A tyrosine on a helix, with two leucines and an aspartate nearby, is the landmark of this site on a bacterial M67 family peptidase. The binder is a nanobody, numbered sequentially along its chain rather than by an antibody scheme. All structures and outcomes here are computed, not measured.

Target: MVLKISSELVAALWEHSEREHPIEACGVIAGSVSDRRPARHIPMENSAYSPTFYEFESKALLALYRELDDRDEVPVVIYHSHTSTEAYPSRTDIAYAGEPDAHYVLLSTREEIASRSEFRSFRIVNGEVSEEPVEIIGD

Starting nanobody: QVQLQESGGGLVQAGGSLRLSCAVSGIQYGYYPSYWYRQAPGKQRELVAIILAGGFIAYADSAKGRFTISRDNTKNTVYLQMDNLKPEDTAVYYCNAPYGSGKYWGQGTQVTVSS

In silico complex, binder last:
């Protein structure tokens, strides 16, 4: 499996993650259900998995899924950033991965912002993580 | 072939409860997200509750505090427990599961809440 993603979308994810540093950024990239191509960046508010902000995150997630359904889209990429650790999903990230057909993208802003060296993609199915190549496409 | 079948609808008085079931065949349901939608006459279909593969759950404001989504992987079934029902909950309820390049829908189950 390979994540094929435009350089514009890759840059958008980095810009969001760098803007939020030192807070973890998160969001999705939507695509058509018929071809699942990453197409539309949807940044989301960071506190999604905190028990103290569960209600707020539920409203945001429900609003996301309503919008995606209205557009015949699915979350093709689900991403978040780490600010002090490597770009690899934590035990908690793996346990709560809820979209087995999505590409789980991790970025790390722990290095200088200009380096943008840690951008990794994973499949997370039934608690099992496998890394996949990222292919940046121009057209 | 993925097939979904809703059951558990019916006529209930306001304040009552119903438990909807969505039985799935053709896939191992517990590793996929599941959605409950409803559609009232003359209205657009709305998302009521979701349960993701990892167990994360979200509800519409209209359902929060009254509805509970759950999953039993041994029965390959997703449930919607609906308590303190109100006439505005009257609708056809659908379960839905995205899989591969498509979304799969059941035929729906009618819930009618009398005042």
């Amino acid at each position: 499996m390979v994540l094929k993603i435009s350089s514009e979308l890759v840059a958008a994810l980095w810009e969001h993650s760098e803007r939020e540093h030192p807070i973890e950024a998160c969001g999705v990239i939507a695509g058509s259900v018929s071809d699942r191509r990453p197409a539309r960046h949807i940044p989301m508010e960071n506190s999604a998995y905190s028990p103290t902000f569960y209600e707020f995150e539920s409203k945001a997630l429900l609003a996301l899924y309503r919008e995606l359904d209205d557009r015949d889209e699915v979350p093709v990429v689900i991403y978040h950033s780490h600010t002090s650790t490597e770009a690899y999903p934590s035990r908690t990230d793996i346990a709560y991965a809820g979209e087995p057909d999505a590409h789980y993208v991790l970025l790390s802003t722990r290095e200088e912002i200009a380096s943008r060296s840690e951008f990794r993609s994973f499949r997370i199915v039934n608690g099992e993580v496998s890394e996949e190549p990222v292919e940046i496409i121009g057209d | 072939q993925v097939q979904l079948q809703e059951s558990g609808g019916g006529l209930v008085q306001a304040g009552g409860s119903l438990r909807l079931s969505c039985a799935v065949s053709g896939i191992q349901y517990g590793y996929y997200p599941s959605y409950w939608y409803r559609q009232a006459p003359g209205k657009q279909r709305e998302l009521v509750a979701i349960i993701l593969a990892g167990g994360f759950i979200a509800y519409a404001d209209s359902a929060k505090g009254r509805f509970t989504i759950s999953r039993d992987n041994t029965k390959n079934t997703v449930y919607l427990q609906m308590d303190n029902l109100k006439p505005e909950d009257t609708a056809v309820y659908y379960c839905n599961a995205p899989y591969g390049s498509g979304k799969y829908w059941g035929q729906g189950t009618q819930v009618t809440v009398s005042s």

The first mutant is Phe56Val in CDR2. The starting design has no reliable placement on the target, so the phenylalanine's contacts are unknown. With this substitution, predicted association improves, making it the best design so far. Val56 rests against target Tyr96, where a compact hydrophobic side chain may fit more easily than a second ring.

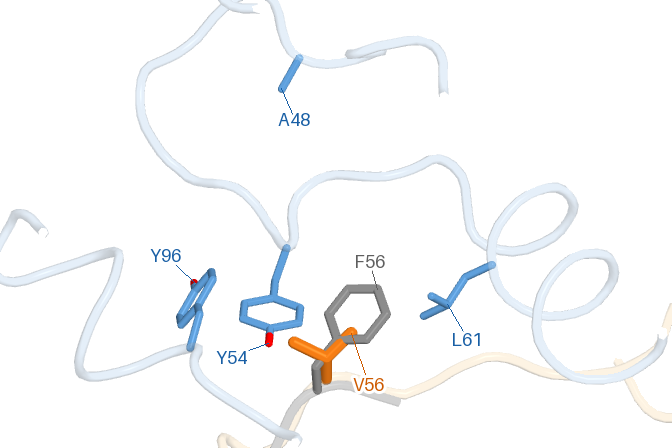
Phe56Val, with the old side chain gray, the new one orange, and target Ala48, Tyr54, Leu61 and Tyr96 blue. Only one of the repeated predictions is pictured each time, with dashes for its possible hydrogen bonds; the description keeps to bonds found in a majority of the models.

Gly100Glu changes a CDR3 residue whose backbone hydrogen-bonds to target Arg36 and Asp101. Placed in the best design so far, it seems inconsequential for predicted binding and is not kept. Glutamate makes the same backbone bonds, so its side chain apparently adds little here.

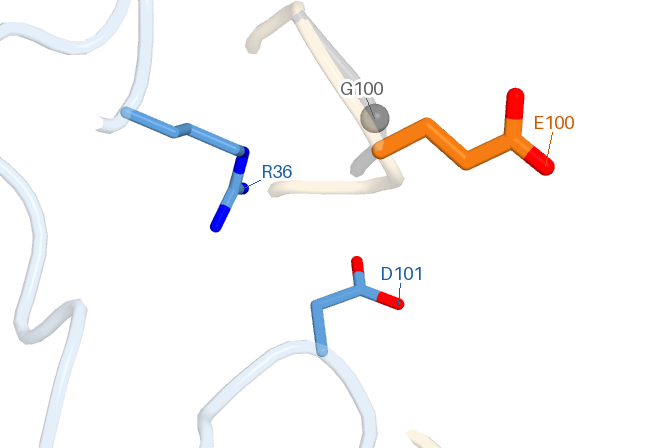
Gly100Glu beside target Arg36 and Asp101.

Gly30Arg/Pro33Val alters CDR1, where the glycine grazes target Asn126 and the proline grazes target Gly98, Glu99 and Pro100. Modelled complex formation is about the same, and both are set aside. Arg30 still only brushes target Asn126, and Val33 target Gly98 and Glu99, contacts probably too light to matter.

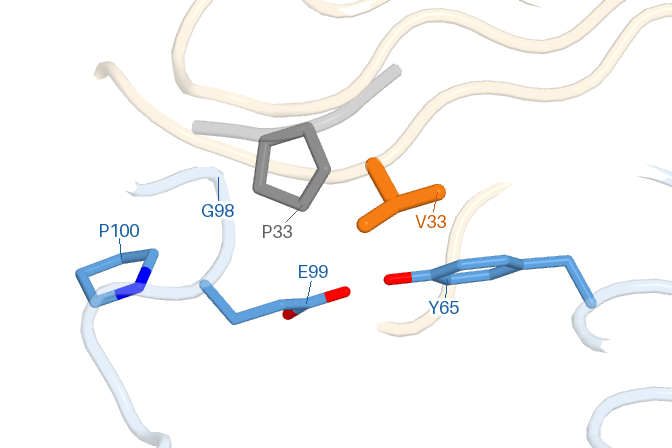
Pro33Val with target Tyr65, Gly98, Glu99 and Pro100.

Ser101Thr replaces a CDR3 serine in faint contact with target Val33 and Ser34. Predicted affinity holds steady, so serine stays. Threonine settles against target Ser34 and binder Pro33 against target Glu99, but binder Tyr35 loses its hydrogen bond to that glutamate. These changes may cancel.

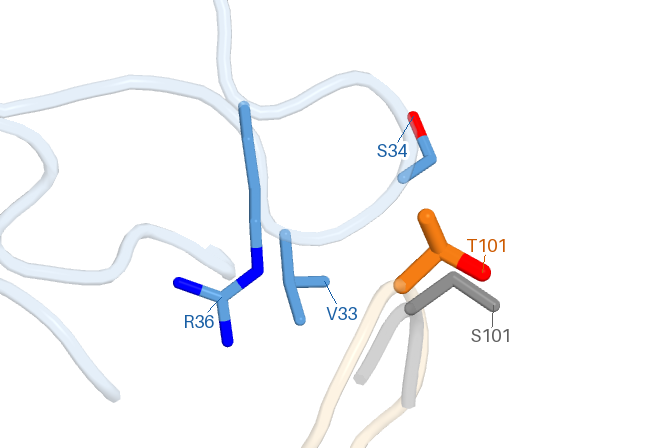
Ser101Thr near target Val33, Ser34 and Arg36.

Tyr31Ala removes a CDR1 ring that lies against target Asn126. The mutant shows a gain in computed affinity and is carried forward. Alanine only skims target Pro100 and Asn126, but binder Pro33 now meets target Glu99, and framework Tyr37 and Arg45 gain a hydrogen bond and a salt bridge, respectively, to target Asp69. Losing the ring may let the whole nanobody seat better.

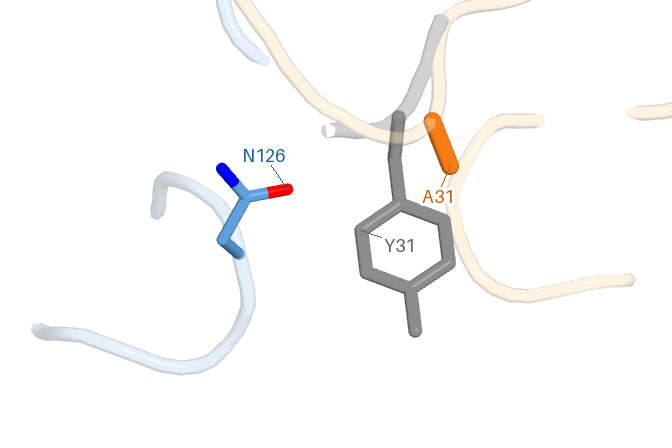
Tyr31Ala beside target Asn126.

Gly100Ala adds a methyl group where the CDR3 backbone bonds to target Arg36 and Asp101. It is expected to bind far more weakly than the best design so far, and is dropped. Of those bonds, only the one to Asp101 survives. Binder Tyr37 also loses its bond to target Asp69, and binder Ala53 its packing against target Pro100, suggesting a shift beyond the loop. Since glutamate is tolerated earlier, size alone is an unlikely cause.

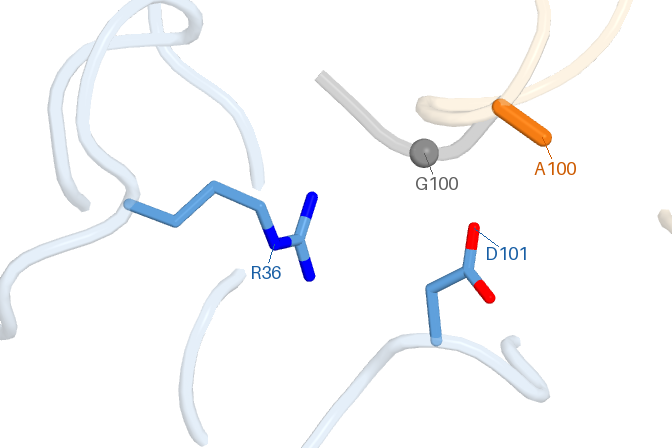
Gly100Ala with target Arg36 and Asp101.

Ala58Pro changes a CDR2 residue nestled against Leu61 and Leu62 on the target helix. Predicted association deteriorates sharply, and alanine stays. Proline touches both leucines, yet binder Pro33 parts from target Pro100, binder Ile50 from target Leu62, and binder Gly100 from target Asp101. Proline's constrained backbone and missing amide hydrogen may distort the binding face.

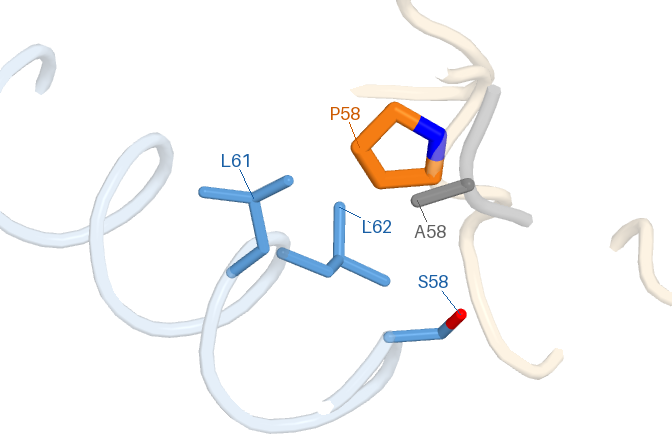
Ala58Pro near target Ser58, Leu61 and Leu62.

Ala53Gln lengthens a CDR2 residue that shares a backbone hydrogen bond with target Gly98 and sits against it and target Pro100. The substitution appears unfavorable to modelled binding and is discarded. Glutamine keeps those contacts and adds packing and hydrogen bonds to target Asn126, so the contacts do not explain the loss.

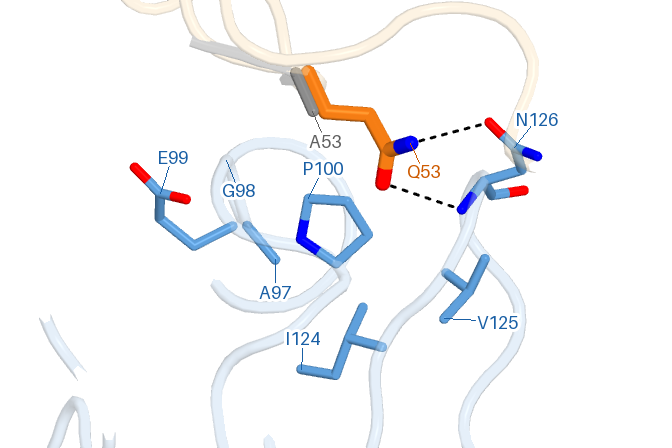
Ala53Gln with target Gly98, Pro100 and Asn126.

Ala58Leu/Ser101Gly enlarges the alanine resting on target Leu61 and Leu62 and trims the serine brushing target Val33, Ser34 and Arg36. The predicted consequence for complex formation is a loss, and neither is kept. Leu58 contacts target Ser58 and Leu61, Gly101 skims target Val33 and Arg36, and binder Gly100 loses its bond to that arginine. Crowding at the helix or a looser CDR3 could be responsible.

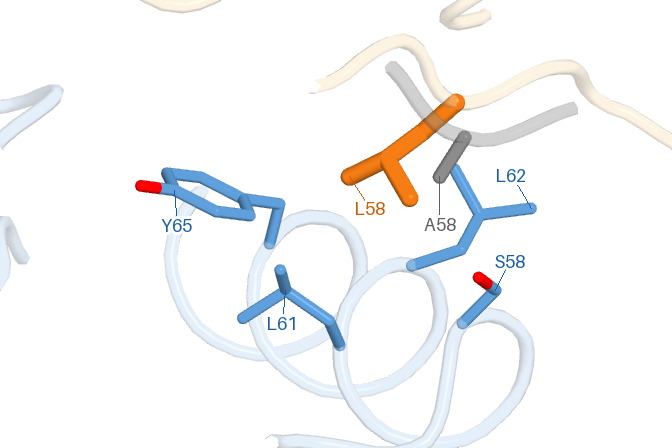
Ala58Leu beside target Ser58, Leu61, Leu62 and Tyr65.

Leu52Val shortens a CDR2 side chain lodged against target Phe53, Tyr65 and Gly98. Computed affinity goes down steeply, so leucine remains. The mutant can no longer be placed reliably on the target. Leucine's reach probably fills a hydrophobic space that the shorter, beta-branched valine cannot.

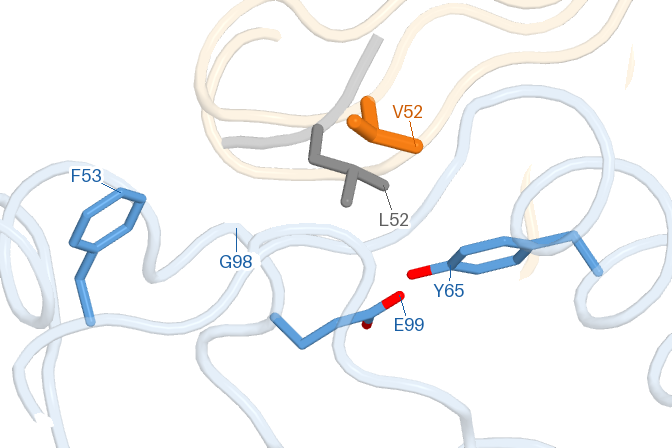
Leu52Val with target Phe53, Tyr65, Gly98 and Glu99.

Gly100Glu is now tried in the design carrying Ala31, where the glycine backbone still bonds to target Arg36 and Asp101. It gives a gain in predicted affinity and becomes the best design so far. Both bonds persist, and binder Tyr29 gains packing against target Asp101. The contrast with the earlier result suggests that its effect depends on how CDR1 sits.

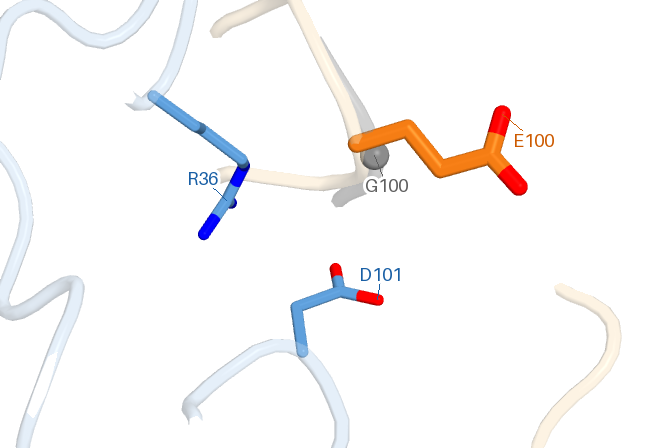
Gly100Glu near target Arg36 and Asp101.

Tyr35Asp/Gly102Asp replaces a CDR1 ring leaning on target Tyr65 and a CDR3 glycine grazing target Val33. The mutant is expected to bind more weakly and is left behind. Asp35 lies near the like charge of target Asp69, while Asp102 still grazes the valine. Binder Lys103 gains a bond to the backbone of target Glu73, and binder Ala53 loses its packing against target Pro100. Repulsion and lost aromatic packing are plausible causes, though neither substitution is tested alone.

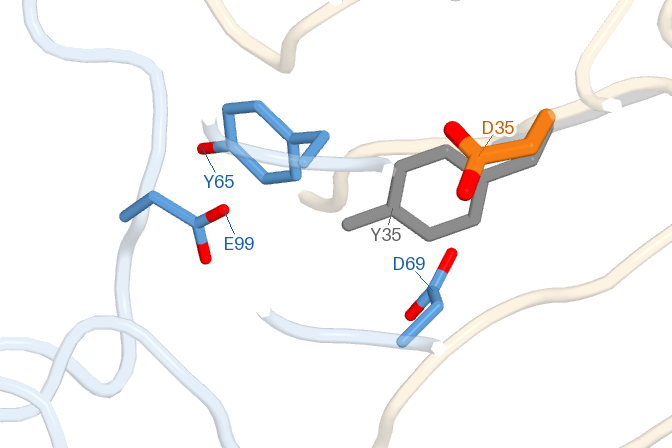
Tyr35Asp with target Tyr65, Asp69 and Glu99.

Pro98Ile/Ser101Thr alters CDR3, where the proline scarcely reaches target Val74 and the serine lightly touches target Val33, Ser34 and Arg36. With this pair, modelled association improves, and both are kept. Ile98 now packs against target Val74, a good hydrophobic match, and Thr101 against target Ser34. The earlier neutral result for Ser101Thr hints that isoleucine matters more, but the background has changed, so credit stays with the pair.

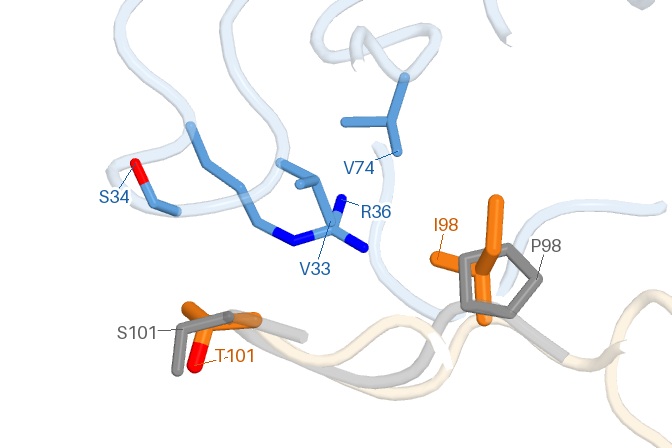
Pro98Ile/Ser101Thr beside target Val33, Ser34, Arg36 and Val74.

Gln28Asp/Ala53Thr changes a CDR1 glutamine with no lasting target contact and the CDR2 alanine that touches and backbone-bonds to target Gly98. The pair seems unfavorable to predicted binding and is not retained. Asp28 finds no steady partner. Thr53 bonds to the backbone of target Ala97 and Gly98 and rests against target Gly98 and Pro100, while binder Glu100 loses its bond to target Asp101. Threonine may disturb the backbone pairing, but its effect is not isolated.

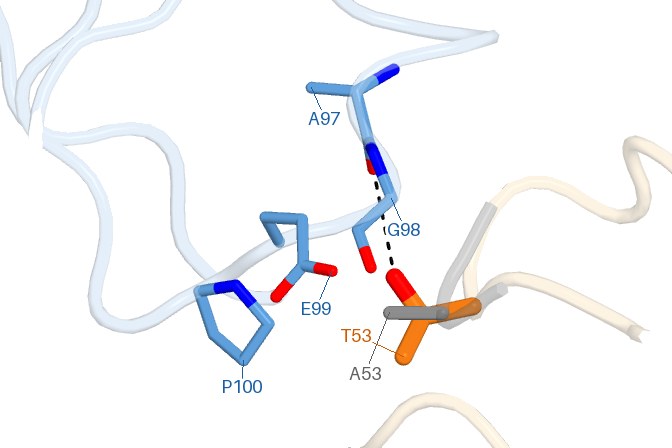
Ala53Thr with target Ala97, Gly98, Glu99 and Pro100.

Gly55Ile puts a branched side chain on a CDR2 glycine that has no consistent target contact. The computed result is a loss in complex formation, so glycine stays. Isoleucine reaches target Tyr96, but binder Gly54 loses its backbone bond to target Ala97. The turn may need glycine's flexibility to make that bond.

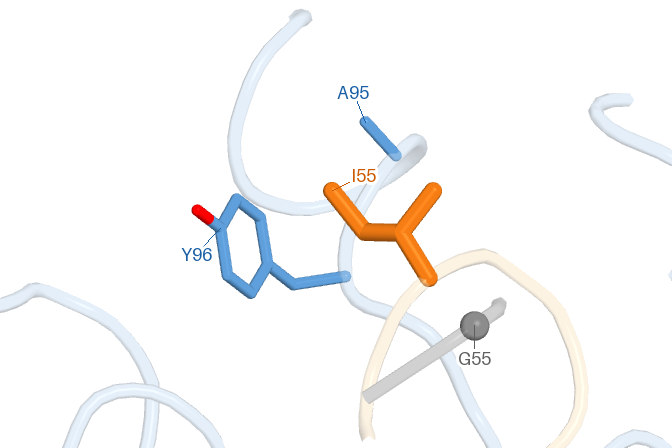
Gly55Ile near target Ala95 and Tyr96.

The best design overall carries Tyr31Ala/Phe56Val/Pro98Ile/Gly100Glu/Ser101Thr. It is predicted to bind far better than the start, with a confidently modelled interface.

Final nanobody: QVQLQESGGGLVQAGGSLRLSCAVSGIQYGAYPSYWYRQAPGKQRELVAIILAGGVIAYADSAKGRFTISRDNTKNTVYLQMDNLKPEDTAVYYCNAIYETGKYWGQGTQVTVSS

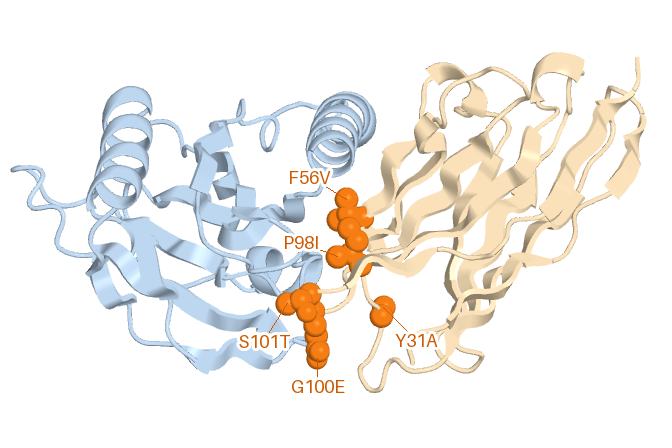
The final complex, with the target pale blue, the binder pale orange and the substituted side chains as orange spheres.

The predictions favor a hydrophobic face over target Leu61, Leu62 and Tyr65, built from binder Tyr35, Leu47, Ile50, Leu52 and Ala58. Aliphatic side chains flank it, Val56 on target Tyr96 and Ile98 on target Val74. Target Asp69 is met by a hydrogen bond from binder Tyr37 and positive charges from Arg45 and Lys103, with the lysine also pairing with target Asp72. Binder Tyr32 and Pro33 cover the target loop from Glu99 to Asp101.

The favored designs also preserve backbone bonds, from binder Ala53 and Gly54 to target Gly98 and Ala97, and from binder Glu100 to target Arg36 and Asp101. Small residues fare best at binder positions 31, 53, 55 and 58. The predictions argue against phenylalanine at 56, valine at 52, proline at 58, alanine at 100 and, less certainly, an acid at 35 facing target Asp69.